An aspartate, exposed on a helix among methionines and a tyrosine, stands out in this site on a tetratricopeptide repeat protein from Brachyspira murdochii. The binder is an antibody Fv, with residues numbered sequentially along each chain. All structures and binding effects here are model predictions, and experiments might show otherwise.

Target sequence: NKDLKIDPNHIKSYNNRGMIKYDMVFFEDAIKDYDRAIELDNNYFEAYFNRANAEYSLKMYKEALKDYKKALELDTTNNTVIENIKNIEDELDLK

Starting Fv: VH: QVQLQQPGAELVKPGASVKLSCKASGYTFTDSLMHWVKQRPGRGLEWIGRIIVINGDTAYNEKFKSKATLQVDKPSSTAYMQLSSLTSEDSAVYYCARFLFGPYGALDYWGQGTTLTVSS VL: QAVVTQESALTTSPGETVTLTCRSSTGAITTANQVNWVQEKPDHLFTGLIGGKNNRVPGVPARFSGSLIGDKAALTITGGQTEDEAIYFCALYYPRTWVFGGGTKLTVL

Structure prediction before any mutation:
């Protein structure tokens, strides 16, 4: 395992590795990869969005909501993120 | 008793849209993905896409991105695939197949397929 | 897009061992490809046999096994039976997509 800090290509590699794990429904392992991508770039929209999707799949609604809201700050017009926030807020009965 | 129930046949006109259903029973629907597969005689199987039931997240074969839309209705444990702008090339048998969360990672149970005929 | 290639047809006899193979046009098949094996019997009856870690789906007979051999994926039927006459598909995962092989028609005589 190579030191991936500070290398932009390594940030994308963590996110991509997480997406493969996510597709195979290894959601907890995917979150670990997304955590690493975010640690290296805390403004990386895709990593927050992908981590939120994995958290949602694990029924970690509060964590997913936090990550979707951060993703929305980074891309304010993303309809999928907006809809997912609404669905989670309905699940949590937040009005 | 895992079952994926699909209608046996659909007959539609060119240019129309159709919404194919796949009703799941015998397991926790939200702990799964649903895959959709197209089969034409002599052309094998084509993967269309999958949807993660709990969060609605989809992925599609690029060939089908403008053709197919996957949805789920959690209360009824039903997955749907809408096919748009139908042509004779869309005439095929369409299957849903389950991919369950957990250690087994497999397309283990399949519906019996819906035969779609696009005809004037 | 990747092309997944299988033998078009194979013939075996009851009690014999037969191996079906699956090849990727992109190179060696690895665990990242999450190879699935699926059986189709008459009247469109599809059943999953082997999952992406070469694990047998619960309820599938022990005579079915999956493996990676060289650059290929393999489905081995040890001591084949007449009811194993079917079409067998492999499916390979590539990021965000799946590709099915053309299927192998297995005849048991």
């Amino acid at each position: 395992n190579k030191d991936l800090k500070i290398d932009p290509n390594h940030i994308k590699s963590y996110n991509n590795r997480g997406m493969i794990k996510y597709d195979m429904v290894f959601f907890e392992d995917a979150i670990k990869d997304y955590d690493r991508a975010i640690e290296l770039d805390n403004n990386y929209f895709e990593a927050y969005f992908n981590r939120a999707n994995a958290e949602y799949s694990l029924k970690m609604y509060k964590e997913a909501l936090k990550d979707y809201k951060k993703a929305l700050e980074l891309d304010t017009t993303n309809n999928t993120v907006i809809e997912n926030i609404k669905n989670i807020e309905d699940e949590l009965d937040l009005k | 008793q895992v079952q994926l129930q699909q209608p046996g046949a659909e007959l539609v006109k060119p240019g129309a849209s159709v919404k194919l259903s796949c009703k799941a029973s015998g397991y926790t629907f939200t702990d799964s993905l649903m895959h959709w597969v197209k089969q034409r005689p002599g052309r094998g199987l084509e993967w269309i896409g999958r949807i993660i039931v709990i969060n609605g997240d989809t992925a599609y074969n690029e060939k089908f991105k403008s053709k197919a839309t996957l949805q789920v209705d959690k209360p009824s444990s039903t997955a749907y695939m809408q096919l748009s702008s139908l042509t004779s090339e869309d005439s095929a048998v369409y299957y849903c197949a389950r991919f369950l969360f957990g250690p087994y990672g497999a397309l283990d149970y399949w519906g019996q397929g819906t035969t779609l005929t696009v005809s004037s | 897009q990747a092309v997944v290639t299988q033998e078009s047809a194979l013939t075996t006899s009851p009690g014999e061992t037969v191996t079906l193979t699956c090849r990727s046009s992109t190179g060696a098949i690895t665990t990242a490809n999450q190879v699935n094996w699926v059986q189709e019997k008459p009247d469109h009856l599809f059943t999953g046999l082997i999952g992406g870690k070469n694990n047998r789906v619960p309820g599938v007979p022990a005579r079915f096994s999956g493996s990676l051999i060289g650059d290929k994926a393999a489905l081995t039927i040890t001591g084949g039976q007449t009811e194993d006459e079917a079409i067998y598909f492999c499916a390979l995962y590539y990021p965000r997509t799946w590709v099915f092989g053309g299927g192998t028609k297995l005849t048991v005589l």

The aspartate is target D23. In the starting Fv, which is the first working design, heavy R50, light Y93 and light R96 gather around it. Heavy CDR-H2 lies along target Y22 and the stretch from N53 to K59, while CDR-H3 covers target V25 and F27.

Light R96->I, in CDR-L3, is predicted to be deleterious. The arginine forms a salt bridge with target D23 and rests against M19. Isoleucine is shorter and uncharged, so it cannot make that bridge, and the model no longer places the Fv with confidence. R96 stays.

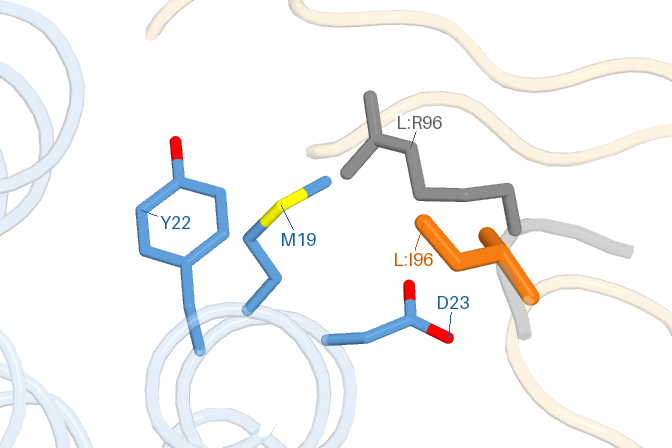
Light R96->I beside target M19, Y22 and D23, with the old side chain gray, the new one orange and target residues blue. Throughout, dashed lines are the polar contacts of just the one model drawn; the text goes by what most predictions agree on, which may be fewer bonds.

With heavy D57->L, in CDR-H2, the design is far less likely to bind, by the model. The aspartate lies against target Y22 and hydrogen-bonds to it. Leucine has similar branching but no oxygen to accept that bond, which may be why no reliable complex emerges.

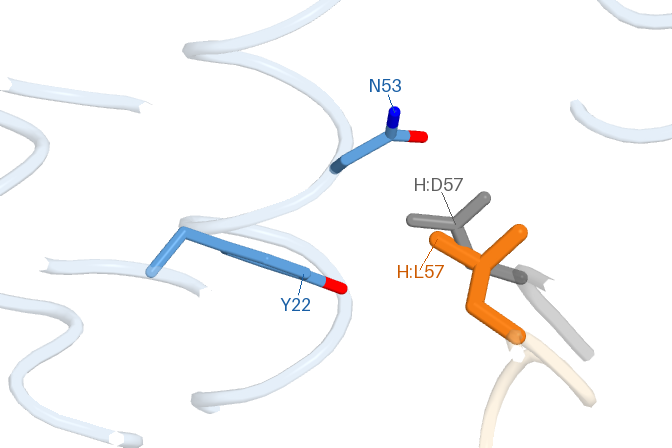
Heavy D57->L with target Y22 and N53.

The replacement light Q34->A, in CDR-L1, is predicted to be beneficial. Both glutamine and alanine touch target M24, so the contacts do not explain the gain. A small nonpolar group may simply sit more easily beside methionine than a long polar one. A34 enters the working design.

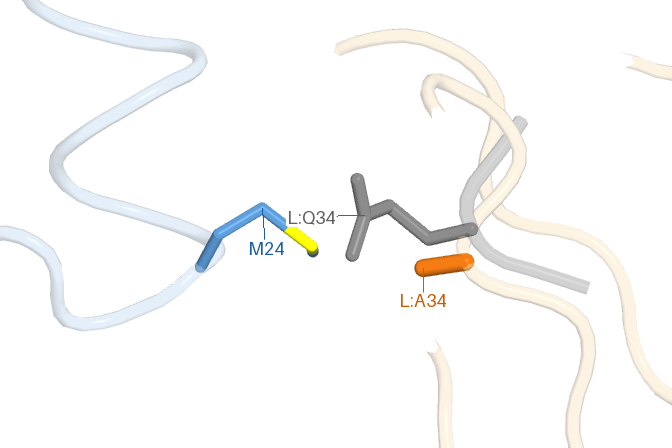
Light Q34->A next to target M24.

For light Y93->S, in CDR-L3, the predicted effect is strongly deleterious. In the working design the tyrosine lies across target I20, D23 and M24 and hydrogen-bonds to D23. Serine keeps a hydroxyl but lacks the ring that supplies both reach and nonpolar surface, and the binding arrangement becomes uncertain.

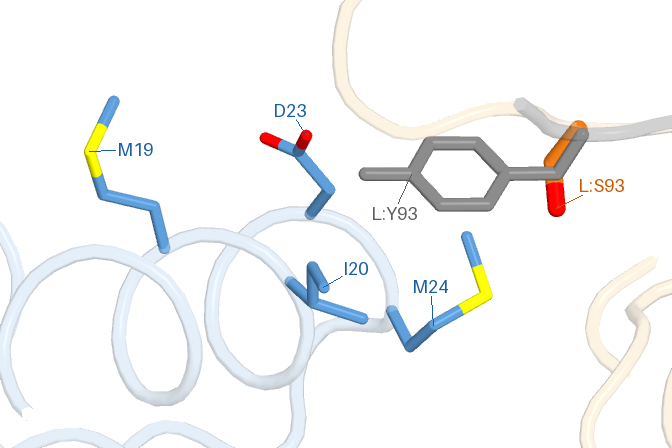
Light Y93->S, laid onto the earlier design's pose, with target M19, I20, D23 and M24.

Light Y93->W makes the design much less likely to bind, by the model. Tryptophan is aromatic too, yet it yields no dependable placement. Its larger ring and differently positioned hydrogen-bond donor may be unable to match tyrosine's fit against target I20 and M24 while also reaching D23.

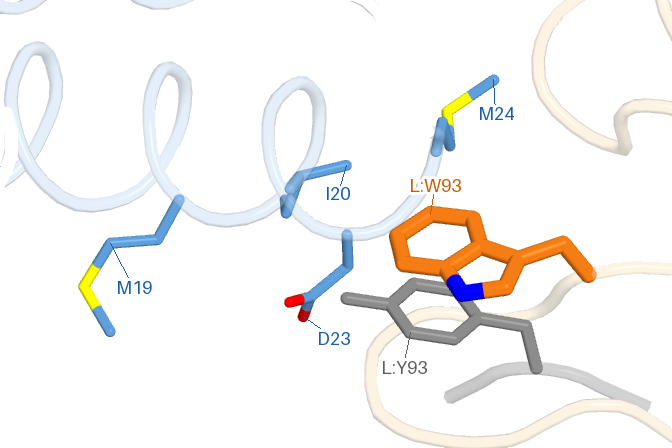
Light Y93->W among target M19, I20, D23 and M24.

In CDR-H1, heavy D31->N is predicted to be highly deleterious. The working design has a salt bridge between this aspartate and target K59. Asparagine is almost the same shape but neutral, so the lack of a trustworthy complex points to the negative charge as the useful feature.

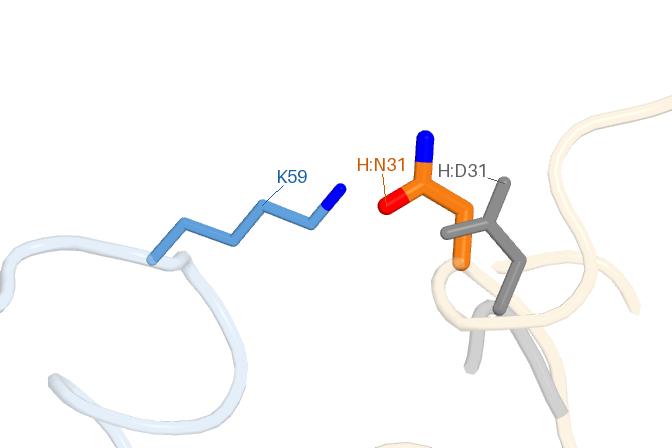
Heavy D31->N opposite target K59.

The design carrying heavy I54->N, in CDR-H2, is far less likely to bind, by the model. Isoleucine nestles against target Y56, S57 and K59, whereas asparagine makes only a hydrogen bond to the Y56 backbone. The Fv shifts, and light P95 and R96 lose their packing against target I20, M19 and D23. One polar bond seems a poor trade for the nonpolar fit.

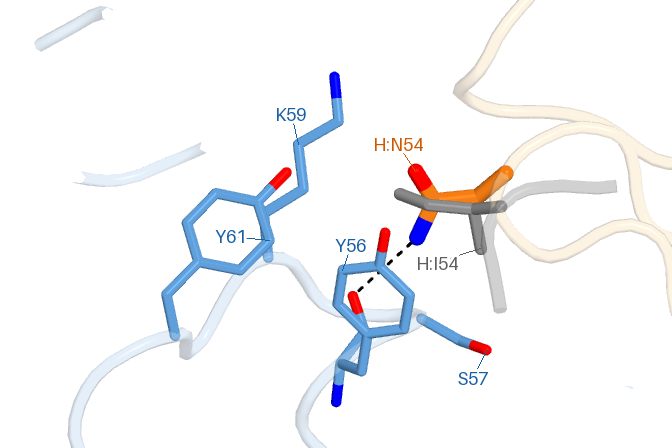
Heavy I54->N with target Y56, S57, K59 and Y61.

Light R96->Y is predicted to be severely deleterious, so the arginine is kept. Tyrosine could in principle hydrogen-bond to target D23 and cover M19, but the model finds no convincing way to seat this design. Like isoleucine, it lacks the positive charge that the aspartate appears to call for.

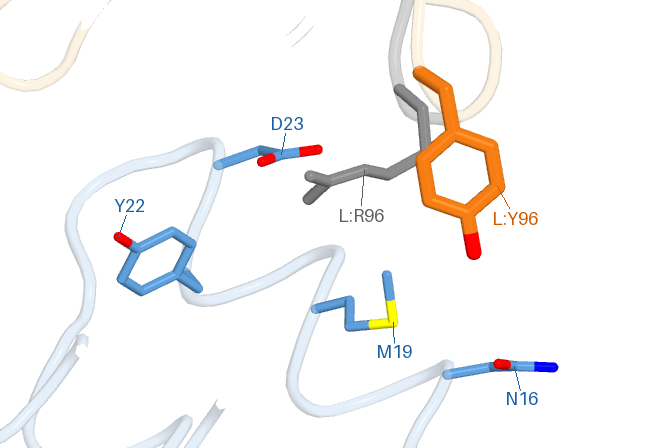
Light R96->Y, superimposed on the earlier design's pose, near target N16, M19, Y22 and D23.

By the model, heavy I54->L leaves the design much less likely to bind. Leucine still touches target Y56 but gives up S57 and K59. Since it matches isoleucine in size and is just as nonpolar, this result and the asparagine one suggest that isoleucine's particular shape, branched close to the backbone, matters here.

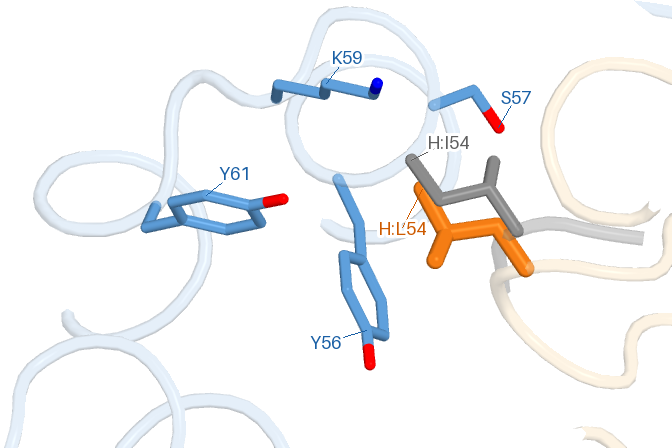
Heavy I54->L beside target Y56, S57, K59 and Y61.

A strongly deleterious effect is predicted for heavy D31->W. The bulky ring cannot form the salt bridge with target K59, and the Fv's position is left in doubt. Neither a small nor a large neutral side chain stands in for the acid, and D31 remains.

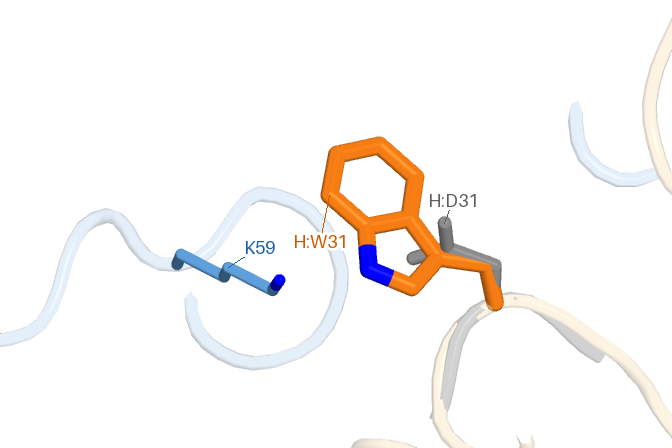
Heavy D31->W, overlaid on the earlier design's pose, with target K59.

Heavy D57->I gives a design that is far less likely to bind, by the model. Isoleucine touches target N53 instead of bonding to Y22. Heavy N55 also loses its hydrogen bond to the N53 backbone, and light R96 and W98 lose packing against target D23 and M24. As with leucine, a hydrocarbon apparently cannot replace the tyrosine's polar partner.

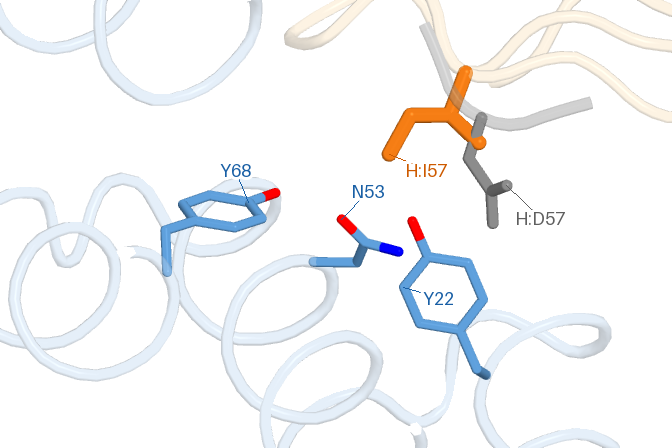
Heavy D57->I near target Y22, N53 and Y68.

Light A34->I is predicted to be very deleterious. Alanine touches target M24, but with isoleucine the model cannot settle on a complex. Alanine outperforms both this larger nonpolar residue and the polar glutamine, which suggests that there is little room beside the methionine.

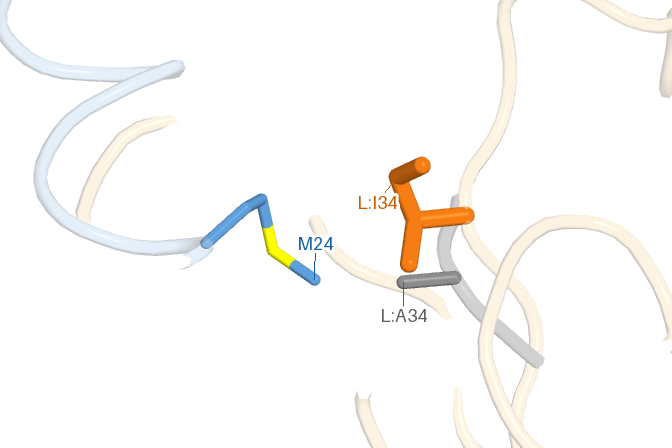
Light A34->I alongside target M24.

With light Y93->V, binding is much less likely, by the model. Valine offers some nonpolar surface for target I20 and M24, but it is short and cannot hydrogen-bond to D23. As with serine and tryptophan, no clear arrangement results, so tyrosine's combination of ring and hydroxyl seems important and is retained.

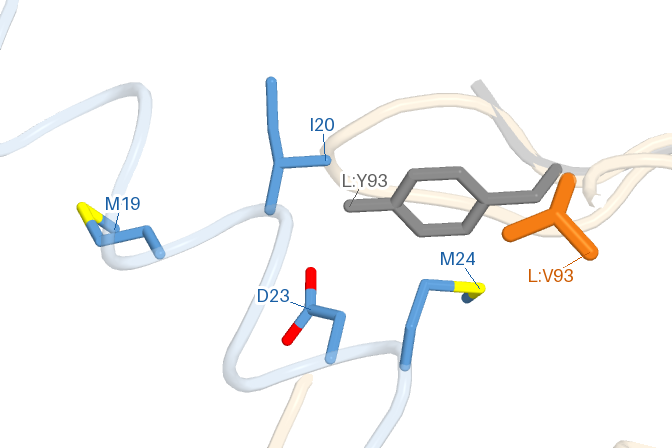
Light Y93->V, placed on the earlier design's pose, with target M19, I20, D23 and M24.

In CDR-H3, heavy F99->V is predicted to be beneficial. Phenylalanine leans on target V25, while valine has no consistent target contact in this design. Elsewhere, heavy N55 gains packing against target N53 and a backbone hydrogen bond to N84, although light R96 and W98 lose packing against D23 and M24. Removing the ring may let CDR-H2 settle closer. The working design now carries V99 and light A34.

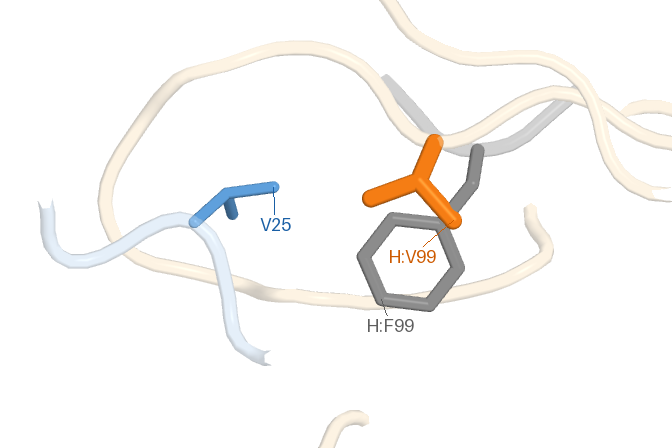
Heavy F99->V by target V25.

Heavy V99->P is far less likely to bind, by the model. Neither residue holds a regular contact with the target, but the Fv moves. Heavy F101 leaves target F27 and S57, and heavy P103 touches target F26 in place of light K53. Proline constrains the backbone and removes an amide hydrogen, so it may reshape CDR-H3 from its base. V99 stays.

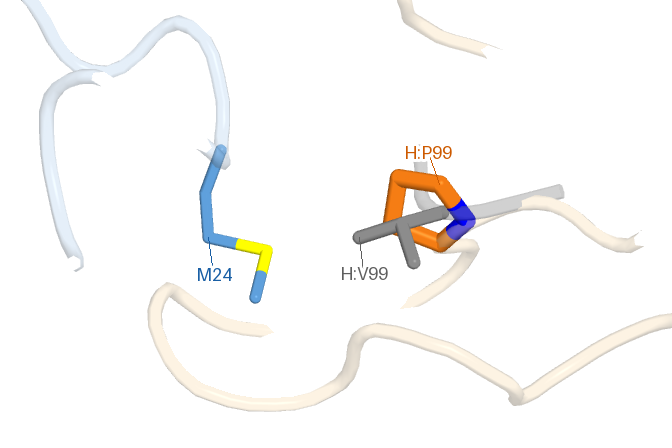
Heavy V99->P near target M24, with the old binder laid onto the new pose.

The prediction for heavy N55->A, in CDR-H2, is beneficial. Asparagine hydrogen-bonds to target Y22, S57 and the N53 backbone and touches Y56. Alanine drops all of these, keeping only the packing against N53 and its own backbone's bond to N84. Heavy D57 now touches target N53, and light R96 regains its packing against D23. Perhaps the asparagine's bonds do not repay the cost of burying it in a tight spot. A55 joins the working design.

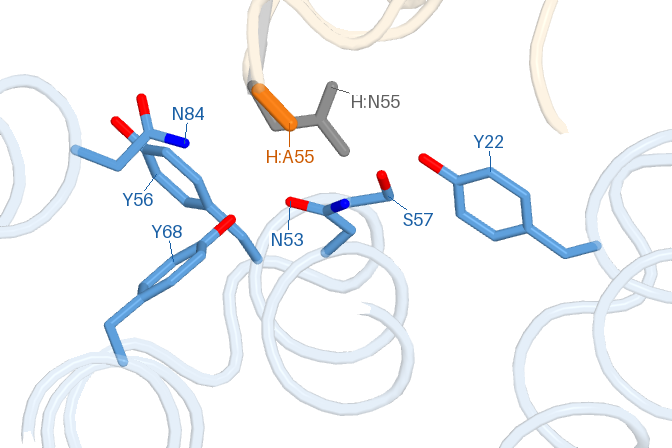
Heavy N55->A amid target Y22, N53, Y56, S57, Y68 and N84.

Heavy R50->K, also in CDR-H2, is predicted to be strongly deleterious. Lysine keeps the salt bridge to target D23 and even adds packing against it, while heavy D57 loses touch with target N53. These small changes hardly explain so large an effect. Arginine's flat, multi-donor tip may hold the site in a geometry that lysine cannot, and R50 is kept.

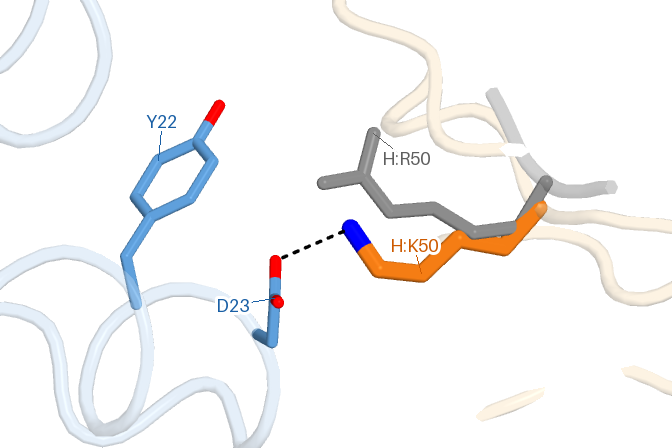
Heavy R50->K with target Y22 and D23.

With heavy I52->N, in the same loop, the design is more likely to bind, by the model. Isoleucine only rests against target Y22, whereas asparagine hydrogen-bonds to both Y22 and S57, the side chains that heavy N55 once engaged. Heavy L33 gains contact with target V25, and light R96 loses some packing while keeping its bridge to D23. The two hydroxyls may be better served from position 52, although this is tested only with A55 present. N52 is carried forward.

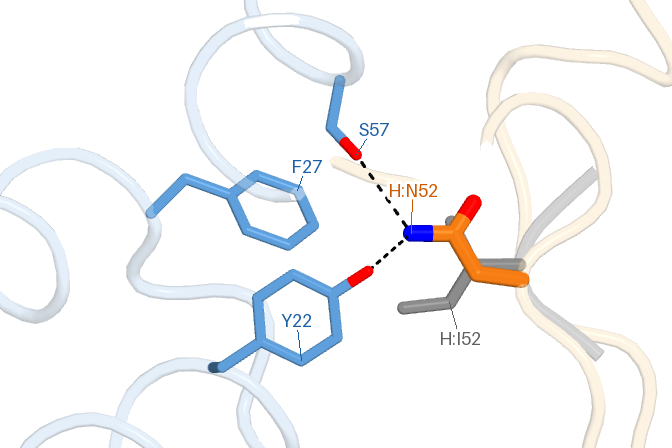
Heavy I52->N near target Y22, F27 and S57.

The best design overall combines light Q34->A with heavy I52->N/N55->A/F99->V. It is predicted to be far more likely to bind than the starting Fv, and its interface is modelled with confidence.

Final Fv: VH: QVQLQQPGAELVKPGASVKLSCKASGYTFTDSLMHWVKQRPGRGLEWIGRINVIAGDTAYNEKFKSKATLQVDKPSSTAYMQLSSLTSEDSAVYYCARVLFGPYGALDYWGQGTTLTVSS VL: QAVVTQESALTTSPGETVTLTCRSSTGAITTANAVNWVQEKPDHLFTGLIGGKNNRVPGVPARFSGSLIGDKAALTITGGQTEDEAIYFCALYYPRTWVFGGGTKLTVL

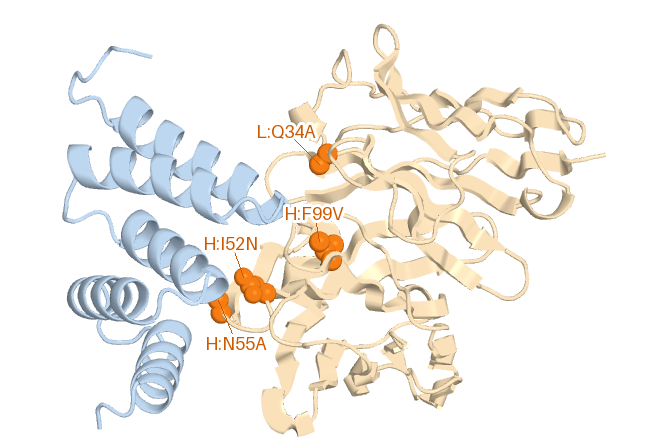
The whole final complex, with the target pale blue, the binder pale orange and the side chains that differ from the start as orange spheres.

The predictions favor a binder that surrounds target D23 with arginines at heavy 50 and light 96 and a tyrosine at light 93, whose ring also covers target I20 and M24. Target K59 wants an acid at heavy 31. Target Y22 and S57 want polar partners, with heavy N52 bonding to both and heavy D57 to the tyrosine, while heavy I54 fits against Y56 and S57. In the final model, heavy L33, V99 and F101 cover the nonpolar patch at target V25 and F27, and light K53 lies against F26, though of these only position 99 is varied.

Smaller side chains are favored at three positions: alanine at light 34, alanine at heavy 55 and valine at heavy 99. The predictions argue against neutralizing the salt bridges, putting hydrocarbons at heavy 57, adding bulk at light 34 or placing proline at heavy 99. Even close chemical relatives fare badly in the model, including lysine for heavy R50, leucine for heavy I54 and tryptophan for light Y93.